Nanobody designs against a DUF4258 domain-containing protein

The target is a DUF4258 domain-containing protein from Rhodospirillaceae.

Target sequence: MARRNVPTPIFPAHTKRLHALVSAHDCGFKYTFHALEEMTKADILRNDVEYVLRRATVQKVEQNQFEETWNCVGSDMDERRLEIVVVAYEREIKIKIITAWVRRP

Starting nanobody, numbered sequentially along the chain like the target: QVQLVESGGGLVQAGGSLRLSCAASGSISNFDWIGWYRQAPGKQRELVAAINSDGELKYADSVKGRFTLSRDNAKNTVYLQMNSLKPEDTAVYYCNVHTNGIYWGQGTQVTVSS

Predicted starting complex, target first:
């Protein structure tokens, strides 16, 4: 139990799976209404999300009642640090964007 | 570039109906979101109704059951049917489209008199 105090890990296995998924030629991106509302507030476009997810690291993995969510962190083309919460549907080659925001430094 | 043309606003008595239209002059075939916001004097702009690329609809709680958003794909146009209007629905209504950019119409005034 001595490792209980380790830093919050970057999730390399999930990161590899994310990159494989979003780099697939036919990957479908689905946006929830909540995601689109938050993206509108922060002037985050679809192209920003796609650019970030191809280069992001998964920094948090959570399980809720219905789905596993991944918090993906990376920089967009304007060098804003974004955090994007997704659900990956690897068999369907789809990714659902739950929310996105600009991280504070 | 997408240009949005709103129409259908006006003055109506409480309990009446109006139909708003938003016609896009550029391509929106690859939209993520098409919808309506409103802003009353002294208030923040708020979402009224929206449709996403999957055809799913969302409504503000204050308008559920009274307002209906619909779309005519052939005309590249979105409609907001507003029934059972109340004075608190008085606002400027804006069409909003989210694609490769975020676009807003100029707004159309809806005024509901008691």

All structures here are computed, and every statement about binding rests on a prediction rather than a measurement.

The first design swaps the nanobody's Glu56, a CDR2 residue resting against the target's Phe33, to Met. Computed binding is essentially unchanged, so the starting sequence remains the incumbent, the best design so far. Met rests on the same ring, which suggests that this contact does not need a charge.

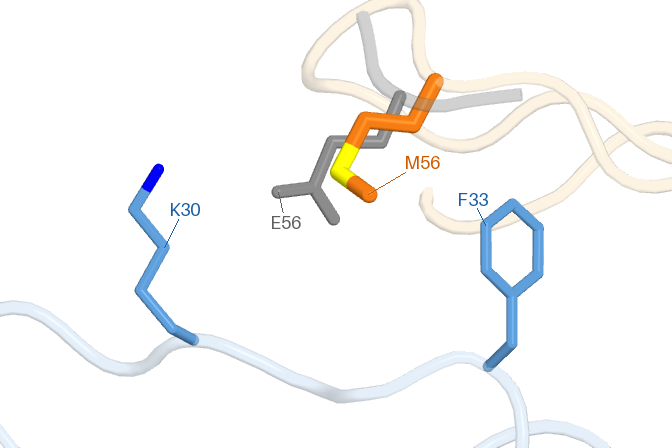
Glu56 to Met near the target's Lys30 and Phe33, with the old side chain gray, the new one orange and target residues blue. Each close-up shows one of several predicted models, with close polar atoms joined by dashes; the text goes by what most predictions agree on, which may be fewer bonds.

In CDR3, Gly101 only grazes the target's Leu45. Swapping it to Leu is predicted to weaken binding, and the design is dropped. The complex cannot be modelled with confidence, but the loop may need glycine's small size or backbone freedom.

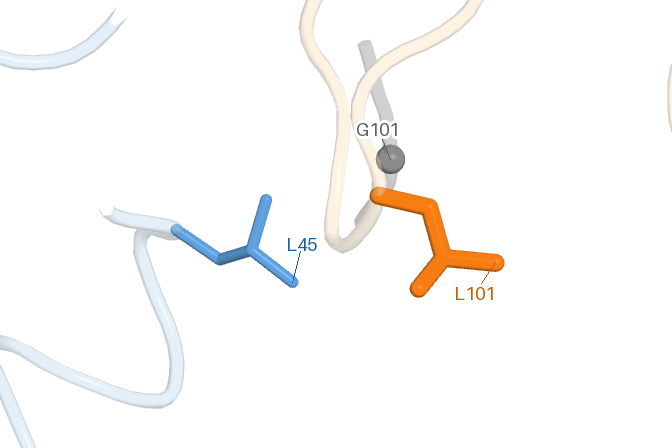
Gly101 to Leu beside the target's Leu45.

Next come Asp32 to Arg in CDR1 and Lys58 to Asn in CDR2. Asp32 forms a salt bridge with the target's Arg46, while Lys58 lies against the target's Phe33 and pairs with its Glu37. The design ranks lower and has no reliable pose. Placing a positive charge near Arg46 and removing Glu37's partner could each be costly, and their effects cannot be separated.

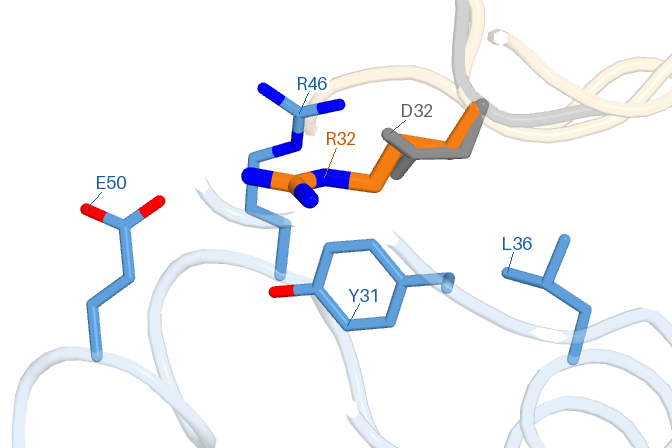
Asp32 to Arg, laid onto the earlier design's pose, with the target's Tyr31, Leu36, Arg46 and Glu50.

Another design combines Asn52 to Ser, at a CDR2 contact with the target's Phe33, and Gly101 to Pro, at the edge of its Leu45. Computed binding goes down, and the nanobody's placement becomes uncertain. Ser may cover less of the ring, or Pro may constrain CDR3.

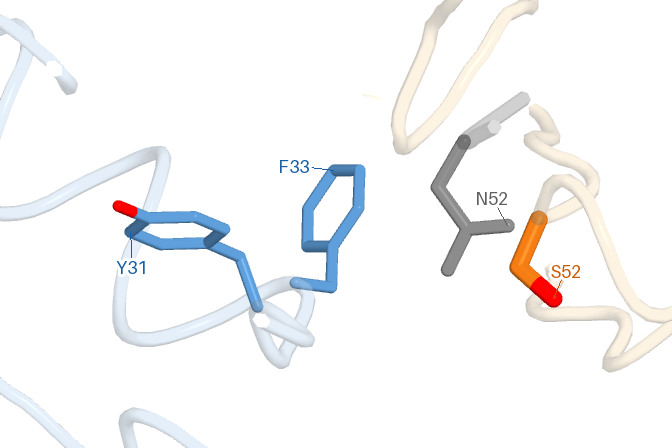
Asn52 to Ser near the target's Tyr31 and Phe33.

Ala50 to Asp is then paired with Ile102 to Met. Ala50, in CDR2, sits against the target's Phe33, and Ile102, in CDR3, against its Thr40, Asp43 and Leu45. The modelled interaction gets weaker, with no dependable structure to inspect. A carboxylate pressed against an aromatic ring is a plausible liability, as is losing isoleucine's branched shape.

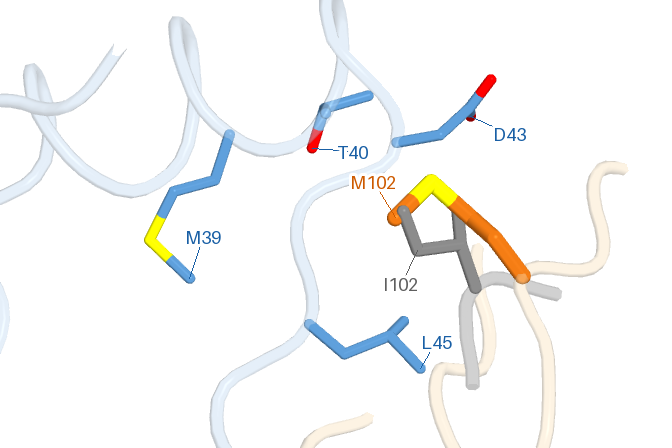
Ile102 to Met among the target's Met39, Thr40, Asp43 and Leu45.

His98 in CDR3 leans on the target's Met39. The swap to Asn is expected to hurt, leaving the starting sequence still the incumbent. No trustworthy pose emerges, though the smaller amide might supply too little packing in this background.

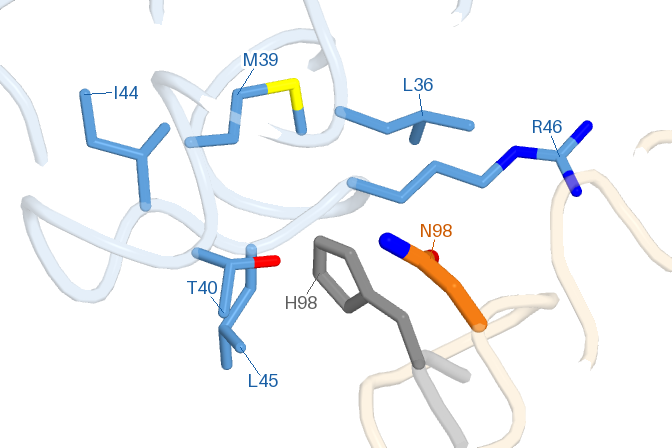
His98 to Asn near the target's Leu36, Met39, Thr40 and Ile44 to Arg46.

Asp32, the salt-bridge partner of the target's Arg46, is now swapped to Leu. Computed binding goes up, and this design becomes the incumbent. Leu32 nestles against the target's Tyr31, Leu36 and Arg46. An aromatic ring, a leucine and the hydrocarbon stem of an arginine can make a fairly nonpolar site, and filling it appears to be worth more than the charge pair.

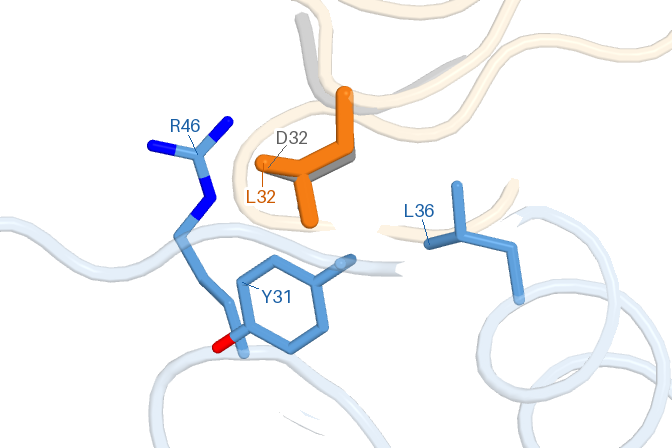
Asp32 to Leu with the target's Tyr31, Leu36 and Arg46.

Two CDR2 swaps follow: Ser53 to Gly, at a position with no consistent target contact, and Glu56 to Asp, beside the target's Phe33. Together they are predicted to strengthen binding, and both are carried forward. Gly53 still makes no lasting contact, Asp56 stays on Phe33, and the nanobody's His98 loses a hydrogen bond to the target's Thr40. These contacts do not explain the gain, and neither swap can be credited alone.

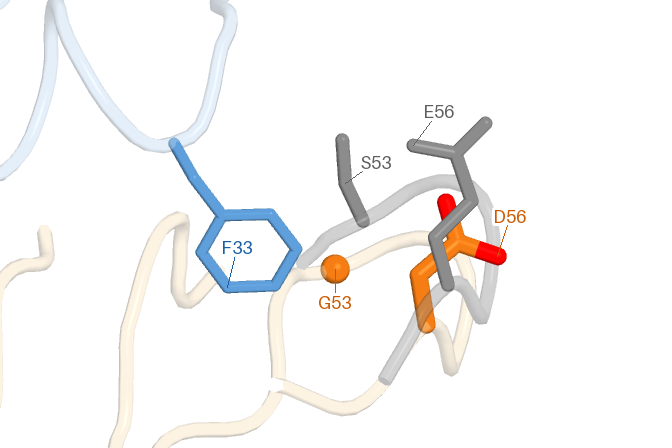
Glu56 to Asp and Ser53 to Gly, with the target's Phe33.

The nanobody's Leu32, seated among the target's Tyr31, Leu36 and Arg46, is swapped to Asn. The modelled interaction gets much weaker, so Leu stays. The variant cannot be placed confidently. Asn is close to Leu in size but polar, and it lacks the charge that let Asp pair with Arg46, which supports the inference that this site rewards nonpolar packing.

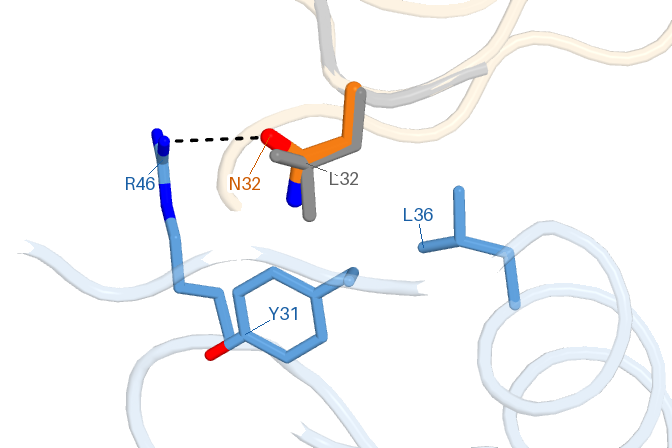
Leu32 to Asn with the target's Tyr31, Leu36 and Arg46.

Leu57 to Val in CDR2 is tried together with Gly101 to Leu. The old residues only brush the target's Phe33 and Leu45, respectively. This design ranks lower and is set aside. Both contacts remain marginal, and the nanobody's Asn30 loses its backbone hydrogen bond to the target's Arg46. Leu101 is the likelier cause, having been unfavorable alone in an earlier background, but Val57 may contribute.

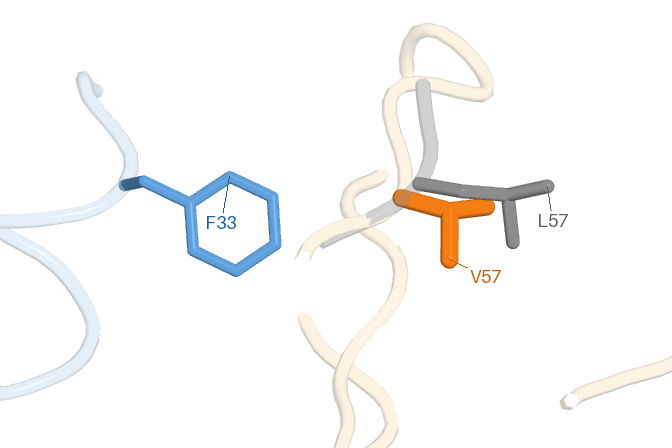
Leu57 to Val beside the target's Phe33.

The nanobody's Trp33, in CDR1, spans Phe33, Leu36 and Glu37 on a target helix. With Leu in its place the modelled interaction gets stronger, giving a new incumbent. Leu33 keeps only the contact with the target's Leu36. Since a narrower contact is preferred, the bulky indole may have kept the surrounding residues from settling against the helix, though the contacts alone do not show this.

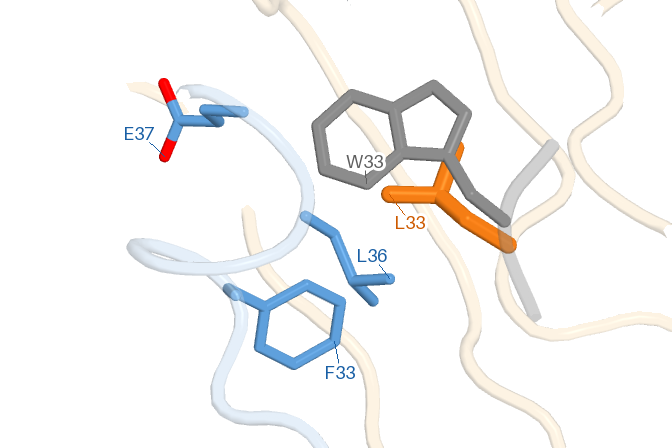
Trp33 to Leu facing the target's Phe33, Leu36 and Glu37.

His98 to Asn is tried on this incumbent, where the histidine still meets the target's Met39. Computed binding holds about level, and His is retained. Asn98 only skims the target's Leu36 and Thr40, and the nanobody's Ile102 loses its contact with the target's Asp43. The same swap was predicted to hurt the starting sequence, so the intervening changes may have made the interface less dependent on this residue.

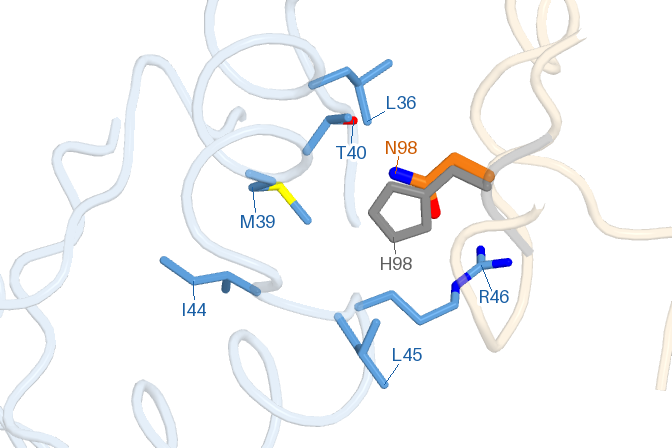
His98 to Asn with the target's Leu36, Met39, Thr40 and Ile44 to Arg46.

The nanobody's Asn30, in CDR1, makes a backbone hydrogen bond to the target's Arg46. Swapping it to Gly leaves the ranking much the same and is not kept. The bond survives, and the nanobody's Leu33 picks up a contact with the target's Phe33. A bond made through the main chain presumably has little need of the side chain.

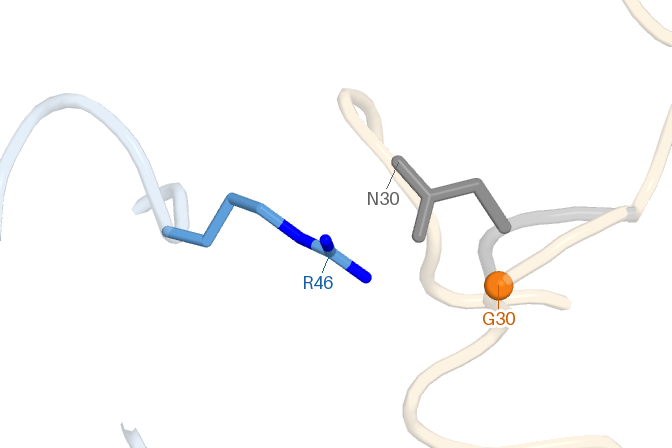
Asn30 to Gly beside the target's Arg46.

In CDR3, His98 to Asn is combined with Ile102 to Val, altering the residue on the target's Met39 and the one on its Thr40, Asp43 and Leu45. The pair is predicted to weaken binding. Asn98 hydrogen bonds to the backbone of the target's Ile44, while Val102 packs only against Asp43. Since Asn98 alone was about neutral on this incumbent, suspicion falls on the shorter Val.

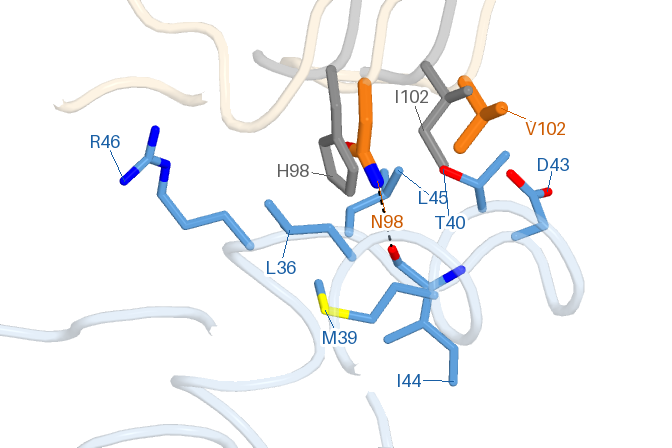
Ile102 to Val and His98 to Asn with the target's Leu36, Met39, Thr40 and Asp43 to Arg46.

Ile102 to Val is then made by itself, at the same contact with the target's Thr40, Asp43 and Leu45. Computed binding goes down, and Ile stays. Val barely reaches those residues, although the nanobody's His98 gains hydrogen bonds to the target's Thr40 and the backbone of its Ile44. Isoleucine's extra carbon seems to provide a fit that the new polar bonds cannot replace.

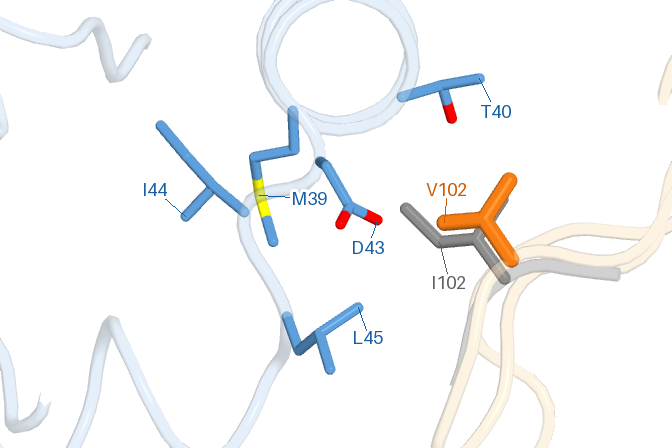
Ile102 to Val with the target's Met39, Thr40, Asp43, Ile44 and Leu45.

The nanobody's Asn52, lying against the target's Phe33, is swapped to Asp. The design ranks about even with the incumbent, which stands. Asp52 keeps the ring contact, and both it and the nanobody's Asp56 form salt bridges with the target's Lys30. That lysine already pairs with the nanobody's Asp54, so further acidic partners may add little.

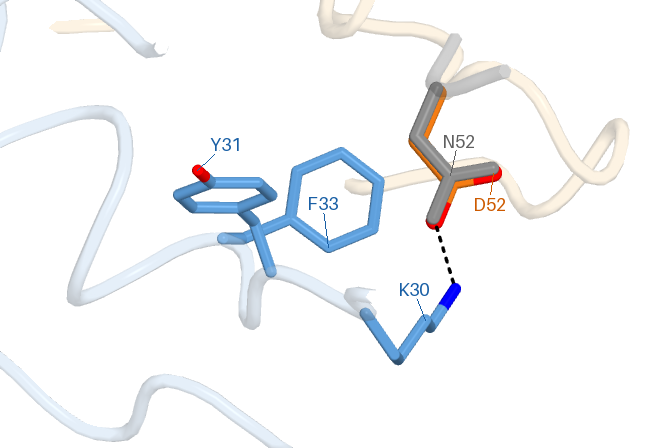
Asn52 to Asp near the target's Lys30, Tyr31 and Phe33.

Phe31 in the nanobody's CDR1 has only a glancing contact with the target's Arg46. A swap to Leu makes no clear difference to computed binding and is not adopted. Leu31 has no persistent target contact, while the nanobody's Leu33 gains one with the target's Phe33. Position 31 appears peripheral to the interface.

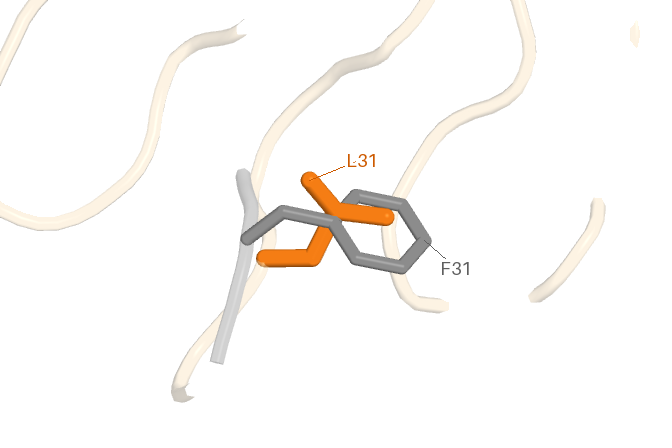
Phe31 to Leu, with no target residue close enough to be drawn.

The best design overall carries Asp32 to Leu, Trp33 to Leu, Ser53 to Gly and Glu56 to Asp. It ranks far higher than the start, and its interface is predicted with confidence.

Final nanobody: QVQLVESGGGLVQAGGSLRLSCAASGSISNFLLIGWYRQAPGKQRELVAAINGDGDLKYADSVKGRFTLSRDNAKNTVYLQMNSLKPEDTAVYYCNVHTNGIYWGQGTQVTVSS

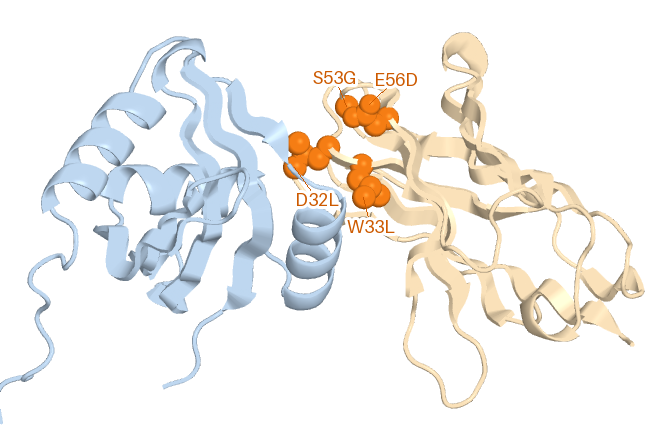
The whole final complex, with the target pale blue, the nanobody pale orange and side chains that differ from the start as orange spheres.

For this target, the predictions favor well-fitted aliphatic side chains at three nanobody positions: Leu32 against the target's Tyr31, Leu36 and Arg46, Leu33 against its Leu36, and Ile102 across its Thr40, Asp43 and Leu45. Around them, the nanobody's Ala50, Asn52, Asp56 and Lys58 cover the target's Phe33, and its Asp54 and Lys58 pair with the target's Lys30 and Glu37. The nanobody's His98 rests on the target's Met39, and framework residues Leu47 and Trp104 meet the target's Glu37 and Thr40. Most of these supporting contacts are not tested in isolation, and Gly53 and Asp56 are favored only as a pair.

The predictions argue against a polar residue at nanobody position 32, the bulk of Trp at 33, shortening Ile102 to Val, and replacing Gly101 with Leu or, less certainly, Pro. They tolerate Gly30, Leu31, Asp52 and, in the improved background, Asn98. Added salt bridges to the target's Lys30 bring no computed gain, so close nonpolar fit is the more promising thing to pursue.